# Side-chain swaps in a nanobody designed against a Txe/YoeB family toxin

The target is a Txe/YoeB family addiction module toxin from Longimicrobium sp.

Target sequence: MSSSGSIMTAAKRRADEPATSPAVPKEDRQAIVFSRFRQDLAWWIGSSPRTALRVMRLVEEIVRDPYFGTGKPEGLKHDKLGSWSRRITDSDRLIYLVQGASVYFLAARWHYERR

Starting nanobody (VHH), numbered sequentially rather than by an antibody scheme: QVQLQESGGGLVQAGGSLRLSCAASGSTEYVFAMGWYRQAPGKEREQVAGILTDGTTTYADSVKGRFTISRDNDTVYLQMNSLKPEDTAVYYCAANSLAAPGRSGINYYWGQGTQVTVSS

Structure prediction before any mutation:
């Protein structure tokens, strides 16, 4: 008799989730790390470990939600591949590409050139 | 600077095949994506296919199953099979490159284009 409650509980959780509630967060997107990003991160580790930690905090935010978070997420408007940036410092950006269930981390020491 | 040289365009009958090539040269170290775009008369340029440096590919719905993009070092190929008259366009090779450290943005490089004409 008590085993029928387990079946109802499982069905009830799926069926009874509030319609207006956000869906249960999906798993983090898979992170794919390009060699330039690894080189940049190693550079930050040697030169400014605090900045390296900020880079990794941005990585954690991005895999959870690539479109919202700190560092002023901006889509890069000139391609349709899904390239985005986040500010690491005033002059450095984290560049990433969102494709499906994956995020490609391209660079983390990418100076914004001022004129 | 990245230079892109296309080849392989031409005239082909419907149902036929062509293979386009694009050789990239110059400062290719920061190129993370290459691909093909096309522009037919009176239409906007559209992506046909793309390939990332890890081999991941993308295709426009209109060419899936007929076109195959591939890469060998700094040369990208587009194998075009089962060609249709609506595939007639100028085909452009494109490359997306991260700017070198100390410069901004993503740089977009384009080839000069190669004409593909598919006759009925």
């Amino acid at each position: 008799m008590s085993s029928s409650g387990s079946i109802m509980t499982a069905a009830k959780r799926r069926a009874d989730e509030p319609a207006t509630s956000p869906a249960v967060p999906k798993e983090d997107r898979q992170a794919i790390v390009f060699s330039r990003f690894r080189q940049d991160l190693a550079w930050w580790i040697g030169s400014s470990p605090r900045t390296a930690l900020r880079v990794m905090r941005l990585v954690e935010e991005i895999v959870r939600d690539p479109y919202f978070g700190t560092g002023k997420p901006e889509g890069l408007k000139h391609d349709k591949l899904g390239s985005w940036s986040r500010r690491i410092t005033d002059s450095d950006r984290l560049i990433y590409l969102v494709q499906g269930a994956s995020v490609y981390f391209l660079a983390a020491r990418w100076h914004y050139e001022r004129r | 600077q990245v230079q892109l040289q296309e080849s392989g365009g031409g005239l082909v009958q419907a149902g036929g095949s062509l293979r386009l090539s694009c050789a990239a040269s110059g400062s290719t170290e920061y190129v993370f994506a290459m691909g093909w775009y096309r522009q037919a008369p009176g239409k906007e340029r559209e992506q046909v296919a793309g390939i990332l440096t890890d081999g991941t590919t993308t295709y426009a719905d209109s060419v899936k199953g007929r076109f195959t993009i591939s890469r060998d070092n700094d040369t990208v190929y587009l194998q075009m099979n089962s060609l249709k008259p609506e595939d007639t366009a100028v085909y452009y090779c494109a490359a997306n490159s991260l700017a070198a450290p100390g410069r901004s943005g993503i740089n977009y490089y384009w080839g000069q284009g190669t004409q593909v004409t598919v006759s009925s």

All structures and outcomes described here are computational predictions, and binding has not been measured.

## 1. Phe32 to Val and Ser104 to Gly

The candidate swaps binder Phe32 to Val in CDR1 and Ser104 to Gly in CDR3, and it underperforms in silico against the starting design, which remains the reference. There, Phe32 rests against target Phe34 and Leu106, while Ser104 meets target Tyr112 and shares a backbone hydrogen bond with target His111. The candidate cannot be placed reliably on the target. Lost aromatic surface or a looser CDR3 could be responsible.

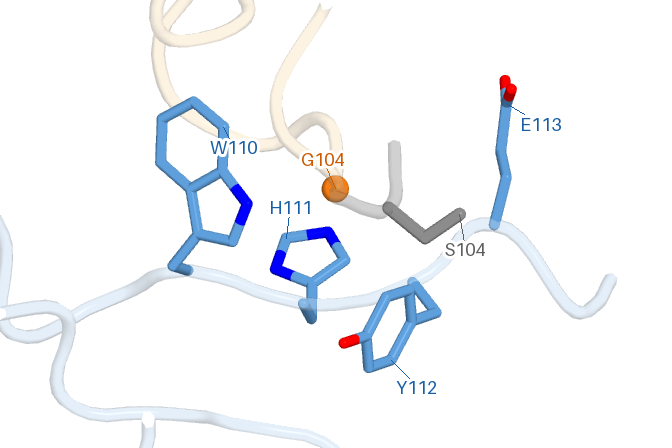
Binder Ser104 to Gly beside target Trp110, His111, Tyr112 and Glu113, with the old side chain in gray, the new in orange and target residues in blue. The close-ups each come from a single predicted structure, whose polar contacts are dashed; the text goes by what most predictions agree on, which may be fewer bonds.

## 2. Leu52 to Phe and Ser104 to Val

With binder Leu52 to Phe in CDR2 and Ser104 to Val in CDR3, the predicted effect is negative. In the reference, Leu52 lies against target strand residues Leu97 and Tyr104. A rigid ring may fit poorly there, or branched valine may strain CDR3, but the modelled complex is too uncertain to tell. Neither swap is kept.

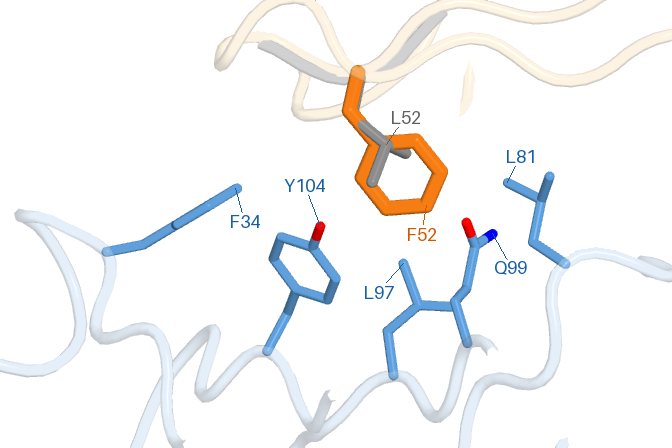
Binder Leu52 to Phe, overlaid on the reference pose, with target Phe34, Leu81, Leu97, Gln99 and Tyr104.

## 3. Leu52 to Ala and Arg103 to Ser

Swapping binder Leu52 to Ala and, in CDR3, Arg103 to Ser gives a poorer predicted binder, so the reference stands. Alanine lacks most of the hydrocarbon that reaches target Leu97 and Tyr104, whereas Arg103 only grazes target Trp110 and His111. This makes position 52 the likelier cause, although the swaps are not separated and no dependable pose emerges.

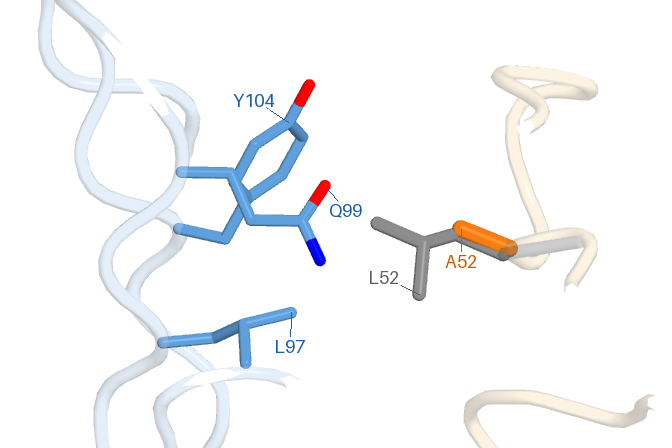
Binder Leu52 to Ala, overlaid on the reference pose, with target Leu97, Gln99 and Tyr104.

## 4. Phe32 to Glu

Binder Phe32 to Glu comes out behind in the prediction and is discarded. A carboxylate replaces the ring that sits against target Phe34 and Leu106, and the binder's placement becomes uncertain. Burying a charge among nonpolar groups is costly. Together with the valine in candidate 1, this suggests that the patch prefers a large hydrophobic partner.

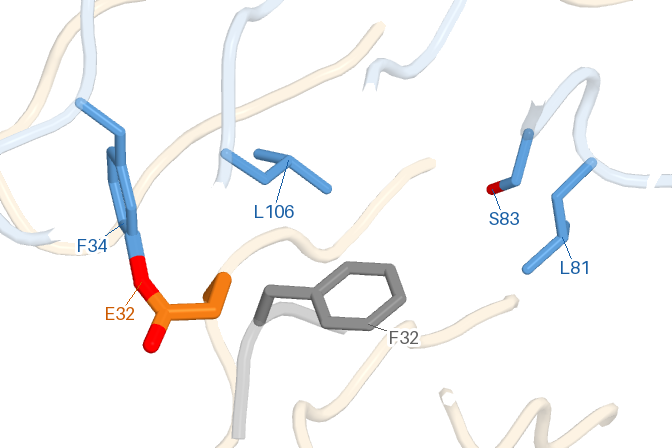
Binder Phe32 to Glu with target Phe34, Leu81, Ser83 and Leu106.

## 5. Asp54 to Gly

Binder Asp54 to Gly, in CDR2, outperforms the reference in silico and replaces it. Aspartate lies against target Phe34, while glycine only brushes target Ile32 and Tyr104. Removing a charge from beside an aromatic ring may help, as may the freer backbone of glycine.

Elsewhere, binder Tyr30 gains a hydrogen bond to target Gln39, binder Leu52 reaches target Gln99, and binder Thr56 adds a backbone hydrogen bond to target Tyr104. In exchange, binder Ser104 leaves target Tyr112, and binder Gly105 loses its backbone hydrogen bond to target Trp110.

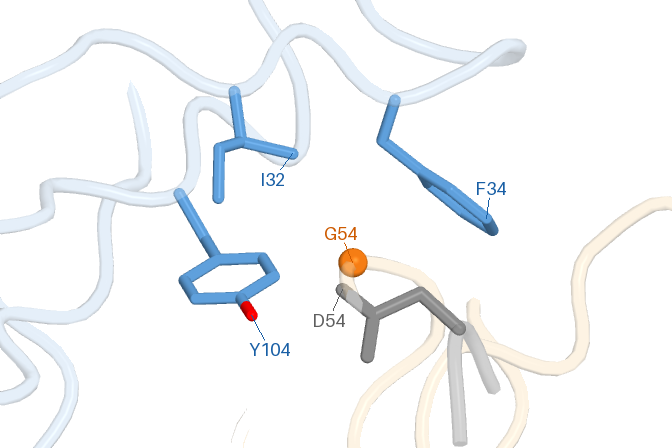
Binder Asp54 to Gly with target Ile32, Phe34 and Tyr104.

## 6. Thr53 to Ser and Thr56 to Asp

This candidate combines Thr53 to Ser and Thr56 to Asp in the binder's CDR2, and it comes out far ahead in the prediction. Ser53 preserves the contact with target Phe34. Asp56, like threonine, lies against target Gln99 and Tyr104 and hydrogen bonds to the latter through both backbone and side chain. Binder Gly54 gains a backbone hydrogen bond to the same tyrosine.

Removing the branched threonines may let the loop settle, but the contacts change little for so large a gain, and neither swap can be credited alone. Both enter the reference.

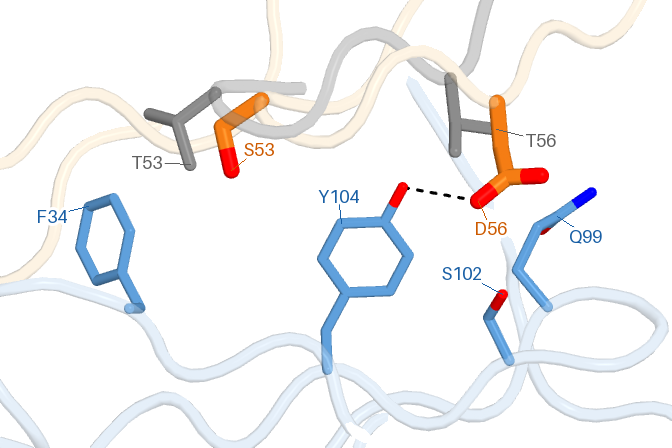
Binder Thr53 to Ser and Thr56 to Asp with target Phe34, Gln99, Ser102 and Tyr104.

## 7. Asn96 to Gly

The predicted effect of binder Asn96 to Gly, in CDR3, is about neutral. Asparagine touches target loop residue Leu81, and glycine makes no lasting contact, which suggests that this interaction contributes little. The reference keeps Asn96.

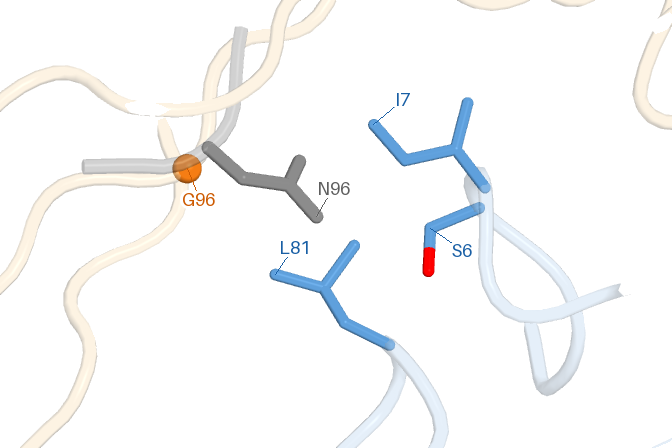
Binder Asn96 to Gly with target Ser6, Ile7 and Leu81.

## 8. Tyr30 to Gln and Ala94 to Met

Binder Tyr30 to Gln in CDR1, paired with Ala94 to Met at the base of CDR3, yields a much poorer predicted binder and is not retained. Tyr30 spans target Phe34 and helix residues Arg36 and Gln39, hydrogen bonding to Gln39. Glutamine only skims this surface, and position 94 has no persistent target contact in either form. Binder Pro101 also loses target Gln39, although binder Tyr108 gains a hydrogen bond to the backbone of target Lys80. The missing ring is a plausible cause, but methionine could also disturb the nanobody internally.

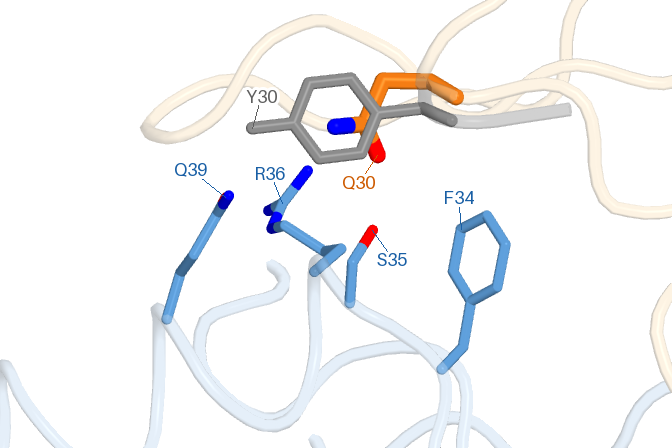
Binder Tyr30 to Gln with target Phe34, Ser35, Arg36 and Gln39.

## 9. Ala33 to Ile and Ala95 to Trp

A candidate carrying binder Ala33 to Ile in CDR1 and Ala95 to Trp in CDR3 underperforms heavily in silico. Ala33 only just reaches target Met8, whereas Ile33 engages target Leu81. Neither residue at position 95 contacts the target consistently. The pose shifts, separating binder Tyr30 and Ser53 from target Phe34 and breaking the bond from binder Gly54 to target Tyr104. The added bulk may displace the loops, and both alanines stay.

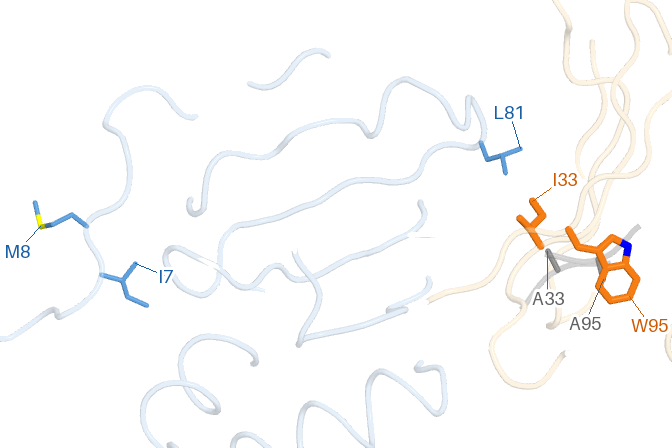
Binder Ala33 to Ile and Ala95 to Trp with target Ile7, Met8 and Leu81.

## 10. Asn96 to Phe

For binder Asn96 to Phe, the predicted effect is strongly negative, and the swap is dropped. Asn96 sits against target Leu81 in the reference, but the candidate has no well-defined pose. Since glycine is tolerated here, a lack of room for the ring is more plausible than a need for asparagine.

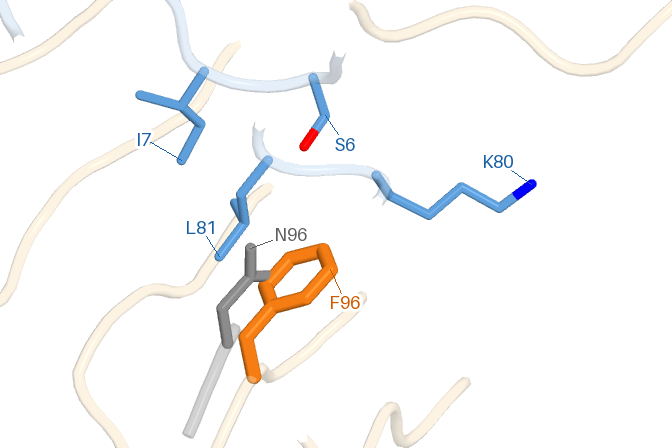
Binder Asn96 to Phe with target Ser6, Ile7, Lys80 and Leu81.

## 11. Tyr30 to Ser and Asn96 to Asp

Together, binder Tyr30 to Ser and Asn96 to Asp come out far behind in the prediction. Serine keeps only a faint contact with target Phe34 and loses target Arg36 and Gln39. Asp96 makes only marginal contact with target Leu81 and brings a charge near that nonpolar side chain. The result echoes candidate 8 in pointing to Tyr30, though aspartate may share the blame. The reference is unchanged.

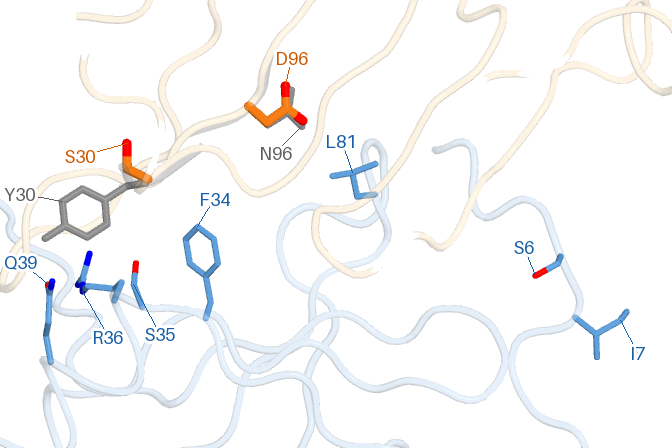
Binder Tyr30 to Ser and Asn96 to Asp with target residues including Phe34, Arg36, Gln39 and Leu81.

## 12. Val31 to Trp and Gly102 to Asp

Swapping binder Val31 to Trp in CDR1 and Gly102 to Asp in CDR3 makes a far poorer predicted binder, and neither is adopted. Position 31 only grazes target Phe34 with either side chain. Gly102 lightly touches target Arg36, Arg109 and His111, of which aspartate retains only Arg109. Binder Ser53 and Asn96 lose target Phe34 and Leu81, respectively, while binder framework residue Gln47 picks up target Ile7. The damage may be indirect, through crowding in CDR1 or reduced flexibility in CDR3.

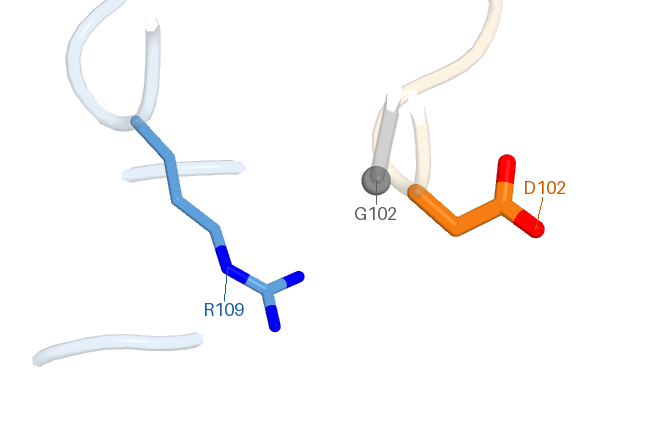
Binder Gly102 to Asp with target Arg109.

## 13. Leu52 to Val

Binder Leu52 to Val underperforms in silico by a wide margin, so leucine stays. Valine still meets target Leu97, Gln99 and Tyr104 but no longer reaches target Met8. Binder Tyr30 also parts from target Phe34, and binder Gly54 loses its hydrogen bond to target Tyr104. Hydrophobicity alone appears insufficient: a shorter side chain that branches next to the backbone may alter how the surrounding loops sit.

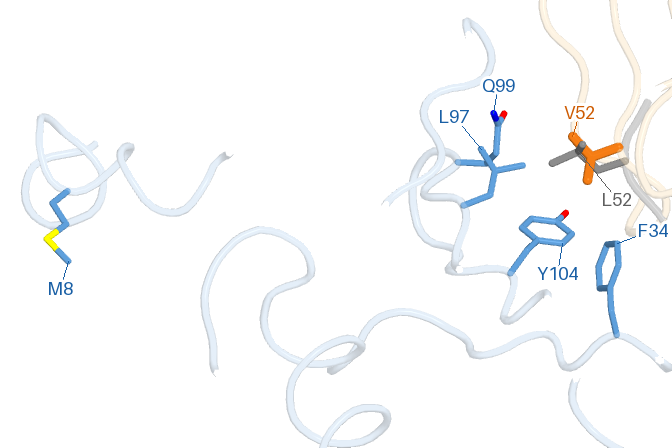
Binder Leu52 to Val with target Met8, Phe34, Leu97, Gln99 and Tyr104.

## 14. Met34 to Arg

With binder Met34 to Arg in CDR1, the candidate comes out roughly level in the prediction. Neither side chain holds a contact with the target, which is consistent with so little effect from an added charge. The swap is not carried forward.

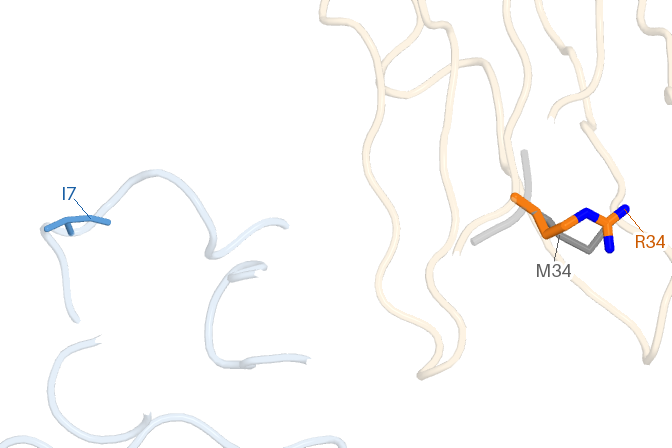
Binder Met34 to Arg with target Ile7.

## 15. Gly50 to Arg and Arg103 to Gly

Binder Gly50 to Arg in CDR2 and Arg103 to Gly in CDR3 produce a better predicted binder, which becomes the reference. Gly50 scarcely contacts target Met8, whereas the long arginine hydrogen bonds to the backbone of target Leu81 and to target Gln99. Binder Thr58 also gains a hydrogen bond to that glutamine. Position 103 bonds to target Arg36 through its backbone, so glycine preserves the interaction. The new polar network is a reasonable explanation, but neither swap is tested alone.

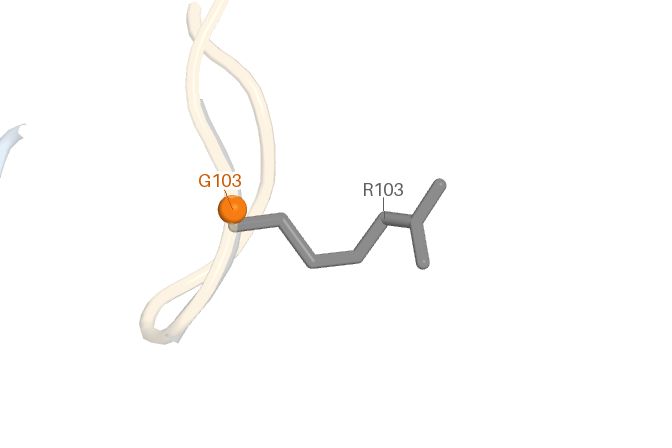
Binder Arg103 to Gly, with no target residue near enough to be drawn.

## 16. Ile106 to Lys

The swap of binder Ile106 to Lys, in CDR3, has a large negative predicted effect and is set aside. Isoleucine nestles among target loop residues Asp79, Leu81 and Trp110. Lysine forms no stable contact, even with the acidic Asp79, and binder Tyr30 loses target Phe34. The site seems to need compact nonpolar surface more than a complementary charge.

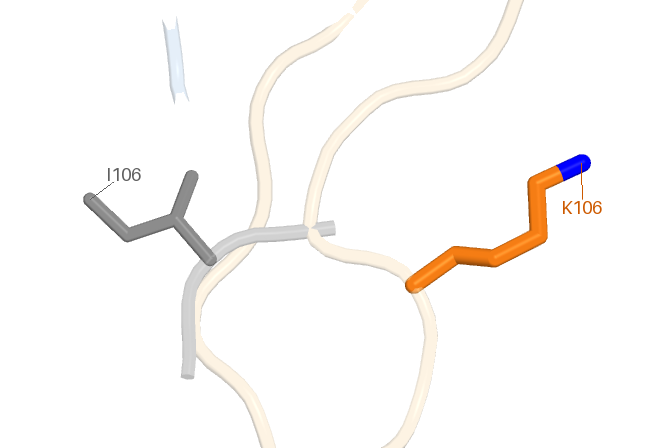
Binder Ile106 to Lys, with the reference binder overlaid on the new pose and no target residue near enough to be drawn.

## 17. Leu98 to Phe

Changing binder Leu98 to Phe in CDR3 puts the candidate far behind in the prediction. Leucine bridges target Phe34, Arg36, Leu106 and Trp110. Phenylalanine keeps the latter pair but trades the former for target Ile95 and Ala107, and contact with target Asp79 passes from binder Ile106 to binder Tyr108. The ring apparently sits differently, and its new contacts may not compensate for those it gives up. Leu98 is retained.

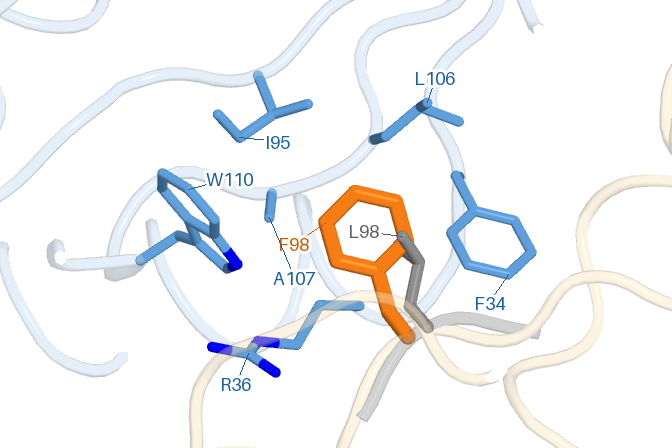
Binder Leu98 to Phe with target Phe34, Arg36, Ile95, Leu106, Ala107 and Trp110.

## 18. Gly105 to Asp

Binder Gly105 to Asp, in CDR3, performs about as well as the reference in silico and is not adopted. Both residues only brush target Trp110, suggesting a peripheral position that can accommodate a charge. Binder Ile106 loses its contact with target Asp79 at no evident cost.

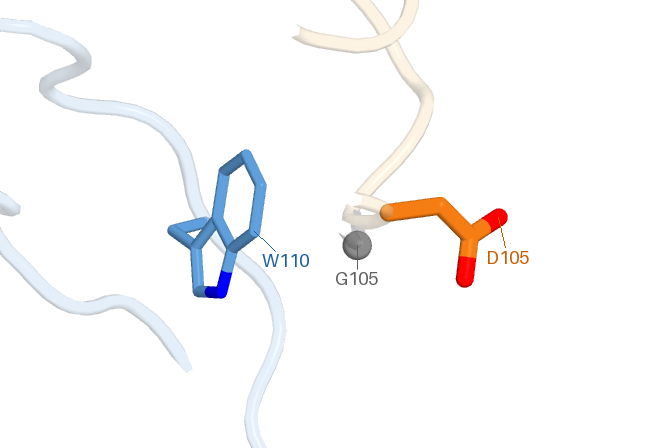
Binder Gly105 to Asp with target Trp110.

## 19. Leu52 to Trp

The candidate with binder Leu52 to Trp is a poorer predicted binder, and the reference holds. Tryptophan keeps leucine's contacts with target Gln99 and Tyr104 and adds target Leu97. However, binder Arg50 loses its hydrogen bonds to target Leu81 and Gln99, and binder Thr58 loses its own to Gln99. The bulky indole probably gains its contact at the expense of this neighboring network.

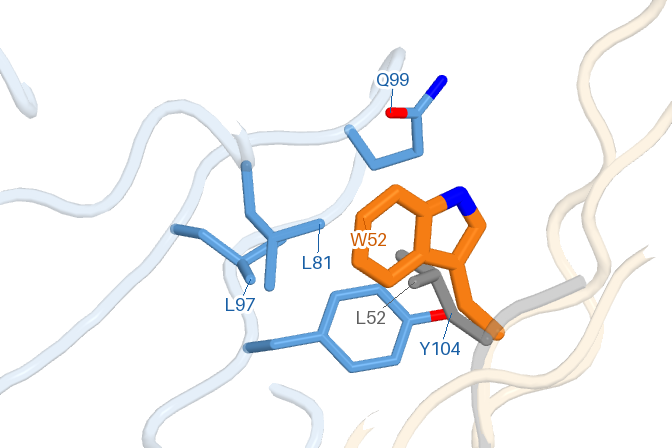
Binder Leu52 to Trp with target Leu81, Leu97, Gln99 and Tyr104.

## The resulting design and what the predictions favor

The best design overall is candidate 15, which carries Gly50 to Arg, Thr53 to Ser, Asp54 to Gly, Thr56 to Asp and Arg103 to Gly. It far outperforms the starting nanobody in silico, and its interface is predicted with confidence.

Final sequence: QVQLQESGGGLVQAGGSLRLSCAASGSTEYVFAMGWYRQAPGKEREQVARILSGGDTTYADSVKGRFTISRDNDTVYLQMNSLKPEDTAVYYCAANSLAAPGGSGINYYWGQGTQVTVSS

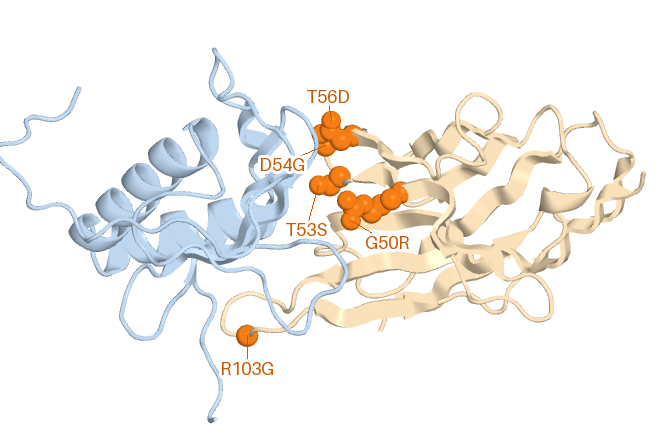
The whole final complex, with the target in pale blue, the binder in pale orange and side chains that differ from the start as orange spheres.

The predictions favor a binder that covers target Phe34, Leu81, Leu106 and Trp110 with closely fitted nonpolar side chains: an aromatic ring at binder position 32, leucine at 98 and isoleucine at 106. Tyrosine at binder position 30 extends this surface to the target helix and hydrogen bonds to Gln39, although the evidence for it comes from paired swaps. Target Arg36 is held by the backbone of binder Ala99, Ala100 and Gly103, so the shape of CDR3 probably matters alongside its side chains.

Against target strand residues Gln99 and Tyr104, the preferred CDR2 has leucine at 52 and glycine at 54, each supported by single swaps. Binder Ser53 with Asp56, and Arg50 with Gly103, are favored as pairs. In the resulting model, binder Arg50, Gly54, Asp56 and Thr58 supply hydrogen bonds around Leu52.

The predictions disfavor charge at binder positions 32 and 106, aromatic bulk at 52, 96 and 98, and a shorter side chain at 52. Glycine at 96, arginine at 34 and aspartate at 105 of the binder are tolerated without benefit. Overall, they favor side chains that fit the hydrophobic surface and leave nearby hydrogen bonds intact over larger ones that merely reach new target residues.